An arginine stood out on the helical surface of the target, a COX assembly mitochondrial protein from Eurotiomycetes, placing a positive charge beside a stretch of largely hydrophobic side chains. The binder modeled against this site was a 94-residue minibinder. All structures and binding effects here were computed, and none was tested by experiment.

Target sequence: MASTSAAASTTAPSSSPSTPTPQPQSSRKYNLHNPLPLSAAQEAEVKQLYYKRVRAHCAPEIKAFAECAVNRTVTATWVCRAQRLAMNSCMVAHAKPEEEDRAREEWFATHEERRRAREEELARVEKRREEVIRMMREDEARRKKRSS

Starting binder sequence: DNYVEYELIDEGDKKILREYAIINGRPFYATAEYDKKSGEALITITFKLKGKIETWLIVMKLPSFHGQFMAGVIYDIMAEMAKVIEKKEEEENN

Predicted starting complex, target first:
């Protein structure tokens, strides 16, 4: 199964896409403002909006799972399995090309505002990174004490 | 101020996600270990509840493992957990 032997395969020996994602819109047929195609960085921003939109459709399912899981002492997997399955099913149902098209429309409508907000967020992120690292070090130290 | 950072590690048959977040002043740490062949993910989320550190273990099937999407899913779960934890701590103080 060398990479060269995959050339005869019918579908996706290394992947199905001539594009980075297998989307029905591999061509750039947008009837928005129809200027130039988006750059790779801009397409990545669209993808992030798409992911955020998919998750937003499933916010009630995510909430229900989190509420169930917080009150559990061992594993949430079996006790909250109905909520977990509902959350997963919701995400699968909404992860579709139509939602990515809507994300692209949102990108065009709001991209400059989002760019400024992202730059502000990145400046704040550095200040908070140290707090998370401290929590990890405390947790690791406690686990070592308990296991030794 | 809310904060999130994640890293992705691709190790042969597995993908590993480590995610660090502060949500409404509460630190969270999460890991996901995804088996490419089975489609199963083993997720842990570590957080503080009523002054104690808690860790959850979650097993689930995922339609696919795309790091940005999964980091977002885990972040959204942690954000809802933060709301529930805040409510429980308020009830304890009342």
């Amino acid at each position: 199964m060398a990479s060269t032997s995959a050339a005869a395969s019918t579908t996706a020996p290394s992947s199905s896409p001539s594009t980075p994602t297998p989307q029905p819109q591999s061509s750039r047929k947008y009837n928005l403002h129809n200027p130039l195609p988006l750059s790779a960085a801009q397409e990545a921003e669209v993808k992030q909006l798409y992911y955020k939109r998919v998750r937003a459709h499933c916010a009630p399912e995510i909430k229900a799972f989190a509420e169930c899981a917080v009150n559990r002492t061992v594993t949430a997997t079996w006790v909250c399995r109905a909520q977990r399955l509902a959350m997963n099913s919701c995400m699968v149902a909404h992860a579709k090309p139509e939602e990515e098209d809507r994300a692209r429309e949102e990108w065009f409508a709001t991209h400059e505002e989002r760019r400024r907000a992202r730059e502000e967020e990145l400046a704040r992120v550095e200040k908070r990174r140290e707090e998370v690292i401290r929590m990890m070090r405390e947790d690791e130290a406690r686990r070592k004490k308990r296991s030794s | 101020d809310n904060y999130v950072e994640y890293e992705l590690i691709d190790e042969g048959d597995k993908k590993i996600l480590r995610e660090y977040a502060i949500i409404n002043g509460r630190p969270f740490y999460a890991t996901a270990e995804y088996d490419k062949k089975s489609g199963e993910a083993l997720i842990t989320i570590t957080f503080k509840l009523k002054g104690k550190i808690e860790t959850w273990l979650i097993v689930m099937k995922l339609p696919s493992f795309h790091g940005q999407f999964m980091a977002g899913v885990i972040y959204d779960i942690m954000a809802e957990m933060a709301k529930v934890i805040e409510k429980k701590e308020e009830e304890e103080n009342n």

That arginine, target R55, faced the binder's helix. The binder's fifth strand ran past target T77, R84 and N88, while its first two strands reached a separate patch spanning target V125 to M136. Every substitution was made in the binder and compared with the parent sequence, the best design at that point.

## Round 1: E5→D + Y20→Q

The E5→D + Y20→Q variant was predicted to keep about the affinity of the parent sequence. Binder E5 had grazed target R129, and Y20 had rested against target M136. Neither replacement held a steady contact, and the binder shifted, suggesting that those contacts contributed little. The pair was not carried forward.

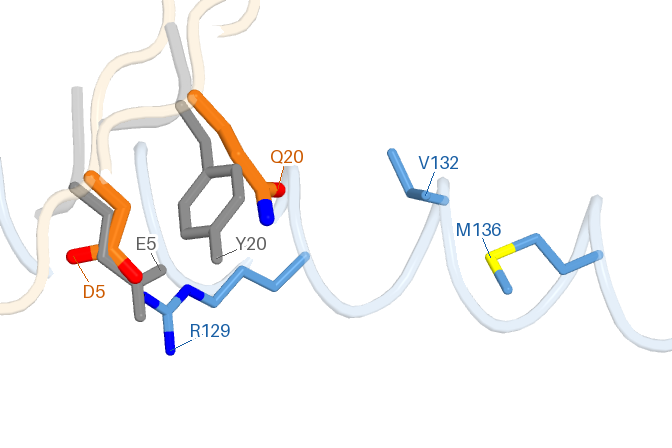
E5→D + Y20→Q, with old side chains in gray, new ones in orange, and target R129, V132 and M136 in blue. Throughout, dashed lines are the polar contacts of just the one model drawn; the text follows the consensus of the predictions, so the two can differ.

## Round 2: D76→E

Edited by D76→E, the binder was expected to bind less strongly. In the helix, D76 had formed a salt bridge with target R55 and leaned on target I62, whereas the variant could not be placed reliably. Glutamate keeps the charge, so its extra methylene probably spoiled the fit. D76 stayed.

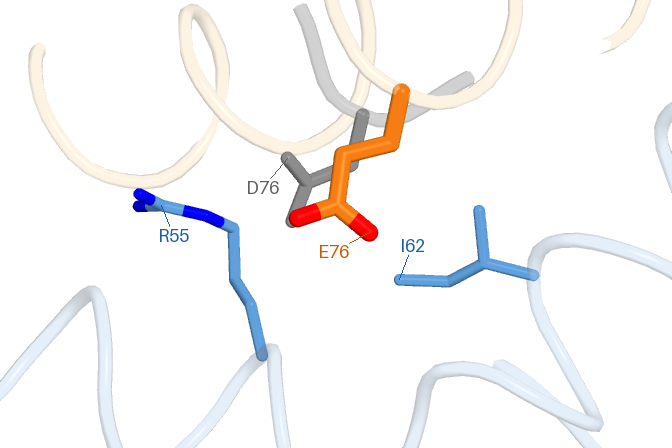
D76→E beside target R55 and I62.

## Round 3: D76→A

Binding-wise, the D76→A variant was computed to be impaired. Alanine has no carboxylate to pair with target R55 and less reach toward target I62. The missing salt bridge was the likely cause, although no dependable complex emerged to show it. The parent sequence was retained.

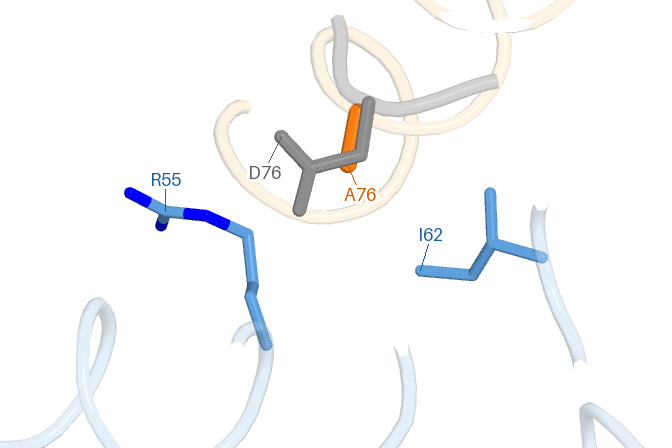
D76→A with target R55 and I62.

## Round 4: Y3→W

With Y3→W, predicted affinity stayed about where it was. On the first strand, Y3 had lain against target V125, R129 and V132. Tryptophan found no lasting partner, while binder I85 gained contact with target V70. The tyrosine's contacts appeared dispensable, but the substitution was not adopted.

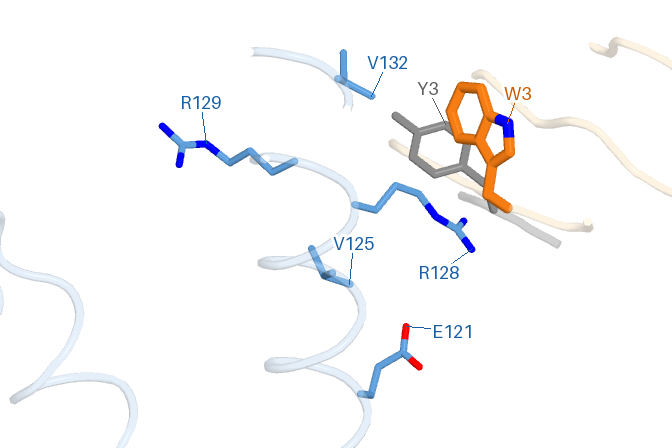
Y3→W near target V125, R128, R129 and V132.

## Round 5: N2→M + D76→L

The N2→M + D76→L variant was predicted to lose much of its affinity and was dropped. Its position on the target was uncertain. Loop residue N2 had made no steady contact, so suspicion fell on leucine, which resembles aspartate in shape but offers target R55 no countercharge.

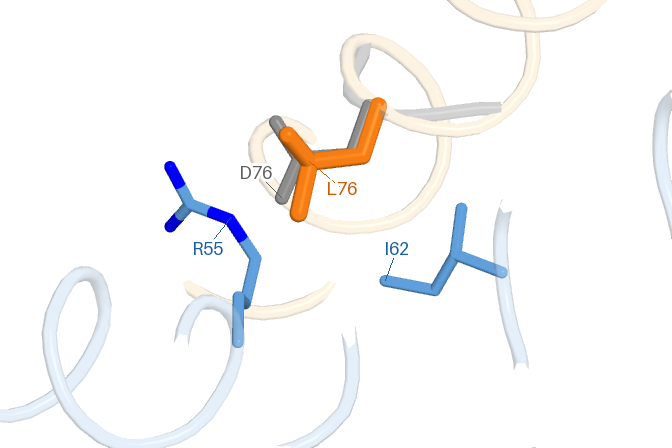
D76→L near target R55 and I62, with the variant overlaid on the parent's pose.

## Round 6: I53→Q + D76→Y

Carrying I53→Q + D76→Y, the binder was expected to bind far less strongly. I53, on the fifth strand, had no stable target partner. Tyrosine removed the charge facing target R55 and may have crowded target I62, but the modeled arrangement was too doubtful to tell. Neither substitution was kept.

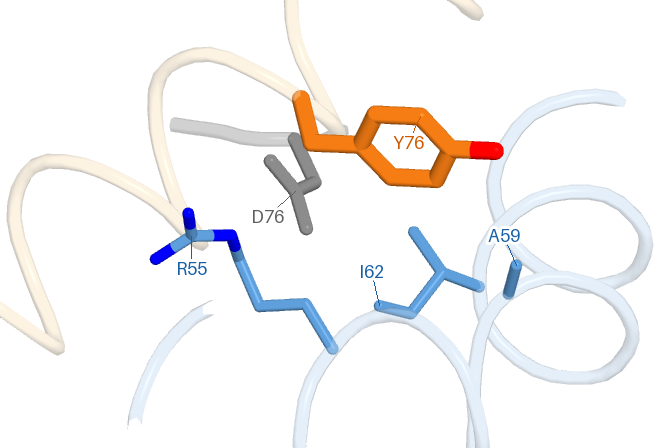
D76→Y with target R55, A59 and I62.

## Round 7: Y20→F + Y29→W

Modeled binding of the Y20→F + Y29→W variant was essentially unchanged. On the second strand, position 20 traded target M136 for V132, another hydrophobic neighbor. Position 29, on the third, had no regular contact with either ring. Binder Q68 newly met target Q48, but the parent sequence stood.

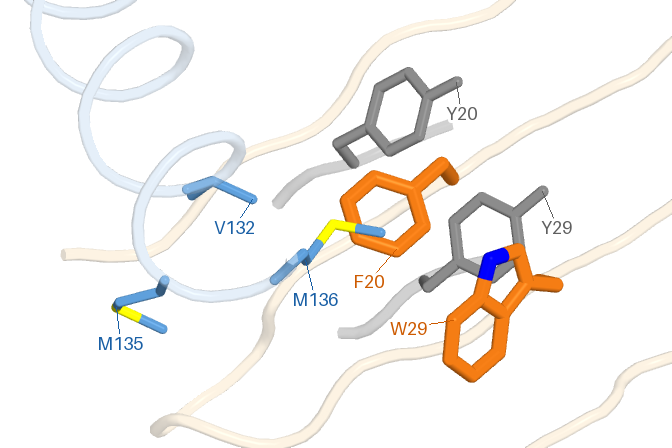
Y20→F + Y29→W with target V132, M135 and M136.

## Round 8: E5→Q

With E5→Q, computed affinity held roughly level. The faint contact with target R129 disappeared and the binder moved. As in round 1, this first-strand position seemed to matter little, and E5 remained.

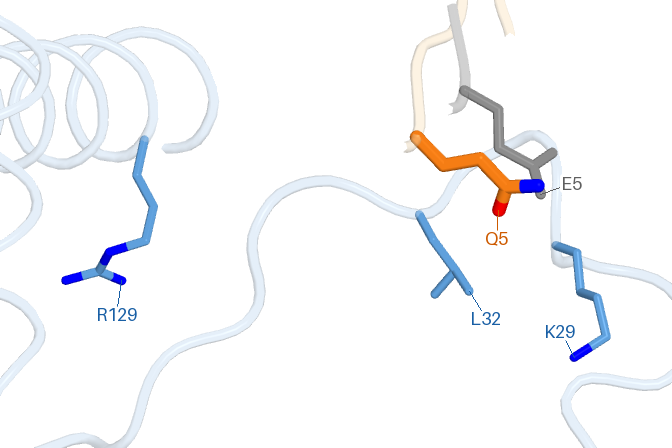
E5→Q with target K29, L32 and R129.

## Round 9: G72→Y + M81→L

The G72→Y + M81→L variant was predicted to lose affinity heavily and was discarded. In the helix, the G72 backbone had hydrogen-bonded to target R55, and M81 had touched target V70. Glycine allows a close approach that a tyrosine ring could block, but with two substitutions and no trustworthy complex, this remained an inference.

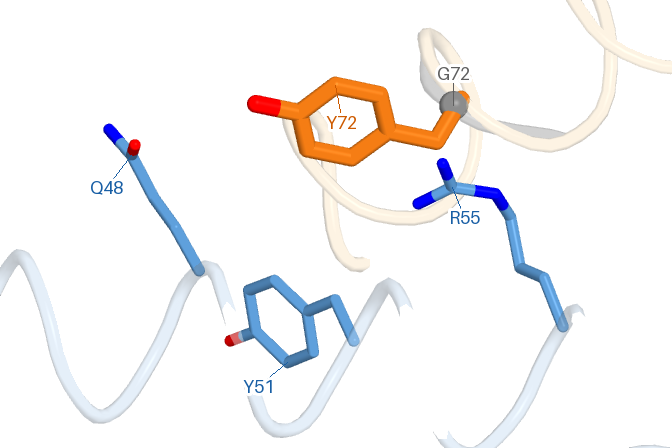
G72→Y near target Q48, Y51 and R55, with the variant superimposed on the parent's pose.

## Round 10: Y3→E + M81→K

After Y3→E + M81→K, the binder was expected to bind much more weakly, and it had no convincing placement. Round 4 had shed the Y3 contacts without evident cost, which pointed tentatively to the charged lysine beside hydrophobic target V70. A penalty from the glutamate could not be excluded. Both were set aside.

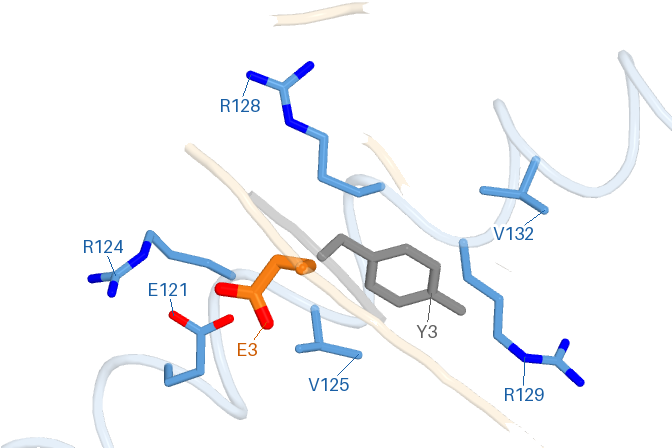
Y3→E near target V125, R128, R129 and V132, with the variant laid over the parent's pose.

## Round 11: Y3→F

In predicted binding, the Y3→F variant was little changed. The binder shifted, and phenylalanine did not maintain the contacts with target V125, R129 and V132. This again suggested a peripheral patch, and the parent sequence was kept.

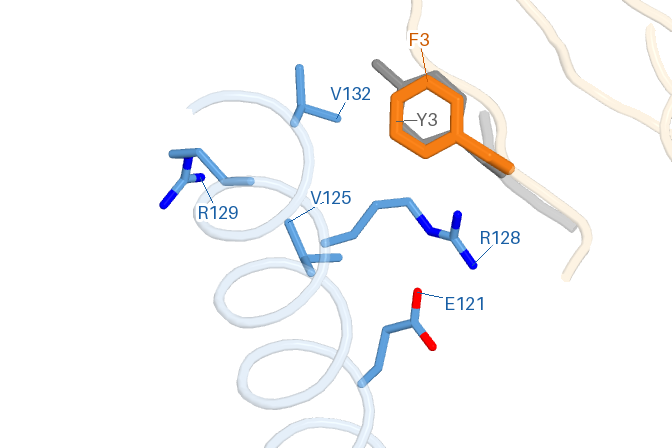
Y3→F beside target V125, R128, R129 and V132.

## Round 12: V59→P

With V59→P, predicted affinity rose sharply. On the fifth strand, V59 had made backbone hydrogen bonds to target T77 and R84. Proline, which lacks an amide hydrogen, kept the bond to R84, lost the other and nestled against both residues. The binder shifted, and its I58 replaced M60 against target R84. The ring plausibly fitted this surface while stiffening the backbone. This variant became the parent sequence.

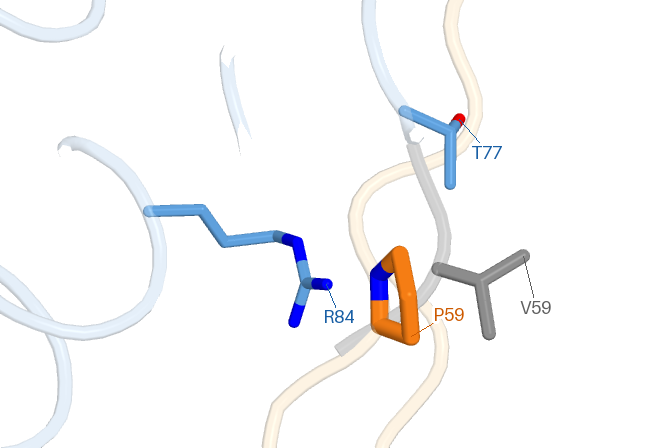
V59→P with target T77 and R84.

## Round 13: L57→E + P59→W

The L57→E + P59→W variant was predicted to lose a great deal of affinity. Position 57 gave up its backbone hydrogen bond to target T77 and only brushed A76 and T77. Binder W59 touched and hydrogen-bonded to T77 but left target R84, which binder M60 met again. Binder H66 also parted from target Y51. Losing the proline's fit was a plausible cause, though not isolated, and neither substitution was retained.

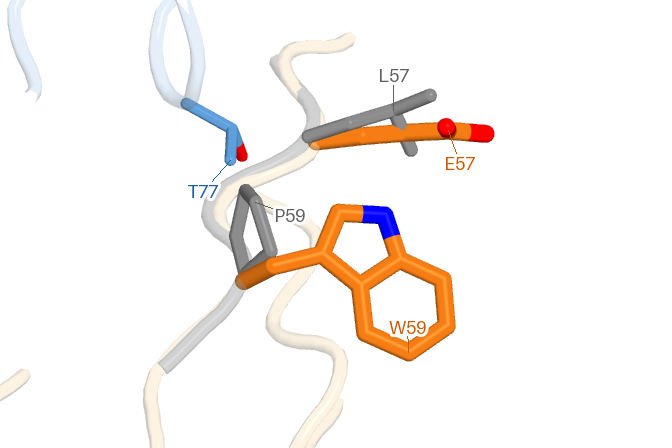
L57→E + P59→W at target T77, with the old binder overlaid on the new pose.

## Round 14: P59→Y + L62→H

Edited by P59→Y + L62→H, the binder was expected to bind far less strongly. Y59 preserved the backbone bond to target R84 but not proline's close fit against T77 and R84. Binder L62 had skimmed target N88, M91 and V92, and histidine settled on V92. Elsewhere, binder K88 gained target V70, while H66 lost target Y51. The new contacts apparently could not compensate, so the parent sequence stayed.

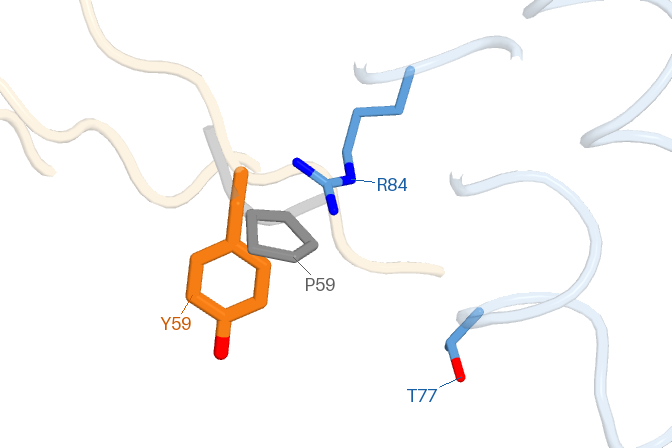
P59→Y beside target T77 and R84.

## Round 15: P59→N + K88→R

Computed binding of the P59→N + K88→R variant was severely impaired, and it was rejected. In the helix, K88 had hydrogen-bonded to target N71, but the variant's placement was too uncertain to show whether arginine did likewise. Removal of the proline facing target T77 and R84, shared with rounds 13 and 14, seemed the likelier cause.

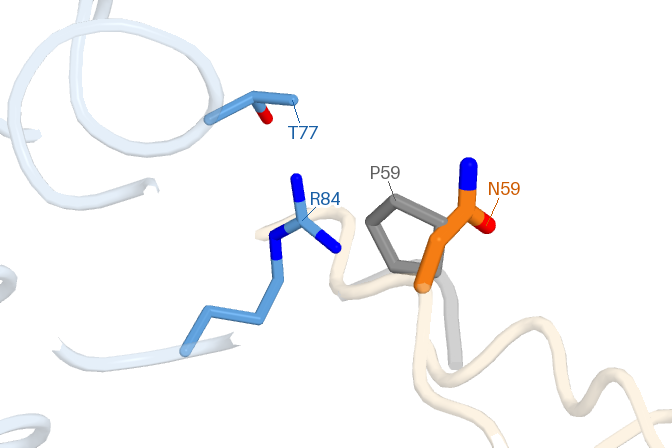
P59→N near target T77 and R84, with the variant superimposed on the parent's pose.

## Round 16: W56→F + H66→D

With W56→F + H66→D, modeled affinity rose. On the fifth strand, W56 had covered target F65, A69, V70 and T73, and the smaller ring exchanged F65 for A76. In the loop, D66 kept histidine's contact with target Y51 and added a hydrogen bond, a natural pairing for a carboxylate and a tyrosine. Binder Q68 also reached target Q48. Either substitution could have supplied the gain, and both entered the parent sequence.

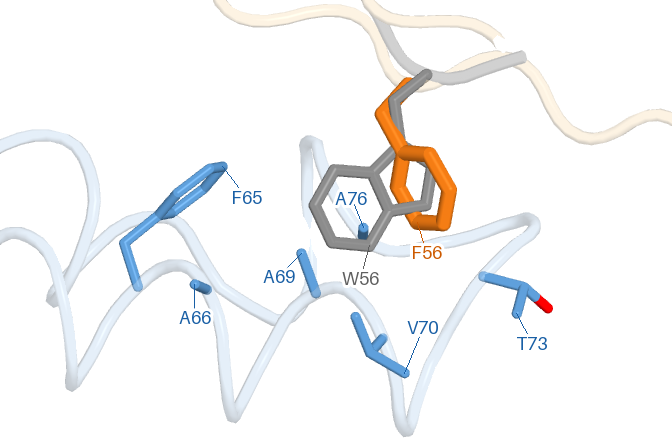
W56→F among target F65, A69, V70, T73 and A76.

## Round 17: L57→T + F69→L

The L57→T + F69→L variant was predicted to gain affinity. Position 57 lost its backbone bond to target T77, leaving only a light touch. In the helix, L69 kept phenylalanine's contacts with target Y51 and V54 but not R55 or M91. The binder shifted, bringing its F47 onto target V70 and T73 and moving its F56 from target V70 to F65. Binder Q68 and V73 stopped pressing against target Q48 and R55, respectively. The local losses did not explain the gain, though the repositioning may have helped. Both substitutions were kept.

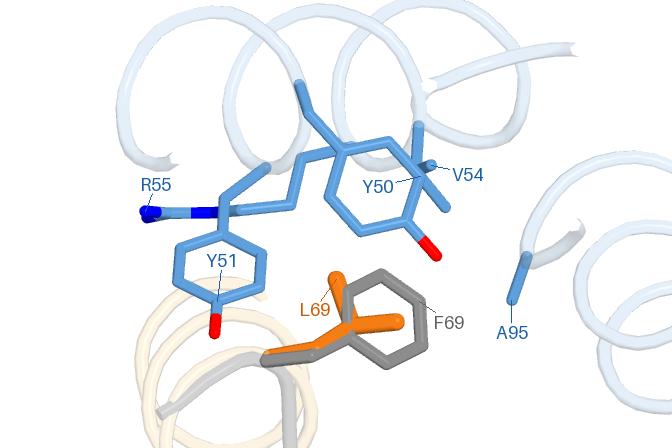
F69→L near target Y51, V54 and R55, with the old binder laid over the new pose.

## The resulting design

The best design carried W56→F + L57→T + V59→P + H66→D + F69→L. It was predicted to bind far better than the start, with a confidently modeled interface.

Final binder sequence: DNYVEYELIDEGDKKILREYAIINGRPFYATAEYDKKSGEALITITFKLKGKIETFTIPMKLPSFDGQLMAGVIYDIMAEMAKVIEKKEEEENN

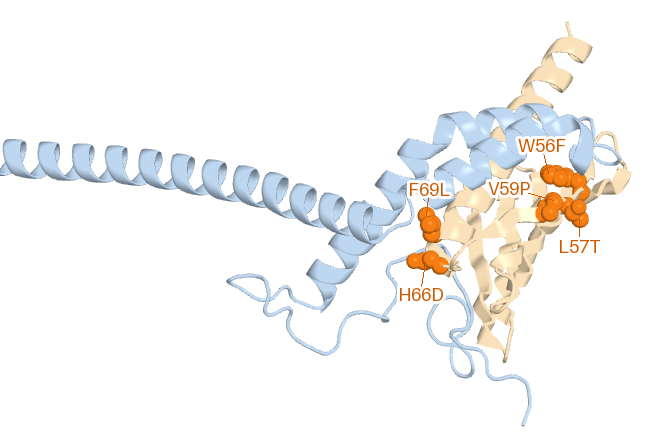
The final complex, with the target in pale blue, the binder in pale orange and side chains differing from the start as orange spheres.

## What the predictions favored

The predictions favored an interface carried by the binder's helix and fifth strand. The clearest preferences, each tested alone, were aspartate at 76, paired with target R55, and proline at 59, against target T77 and R84. Phenylalanine at 56 with aspartate at 66, and threonine at 57 with leucine at 69, were supported only as pairs. Around them, hydrophobic binder residues F47, I58, V73, I77 and M81 covered a surface formed by target I62, F65, V70, M87 and M91.

Conservative changes at binder positions 3, 5, 20 and 29 made little predicted difference. The changes to avoid were lengthening or neutralizing D76 and, on the less certain evidence of paired substitutions, replacing P59, adding bulk at G72 or putting a positive charge at M81.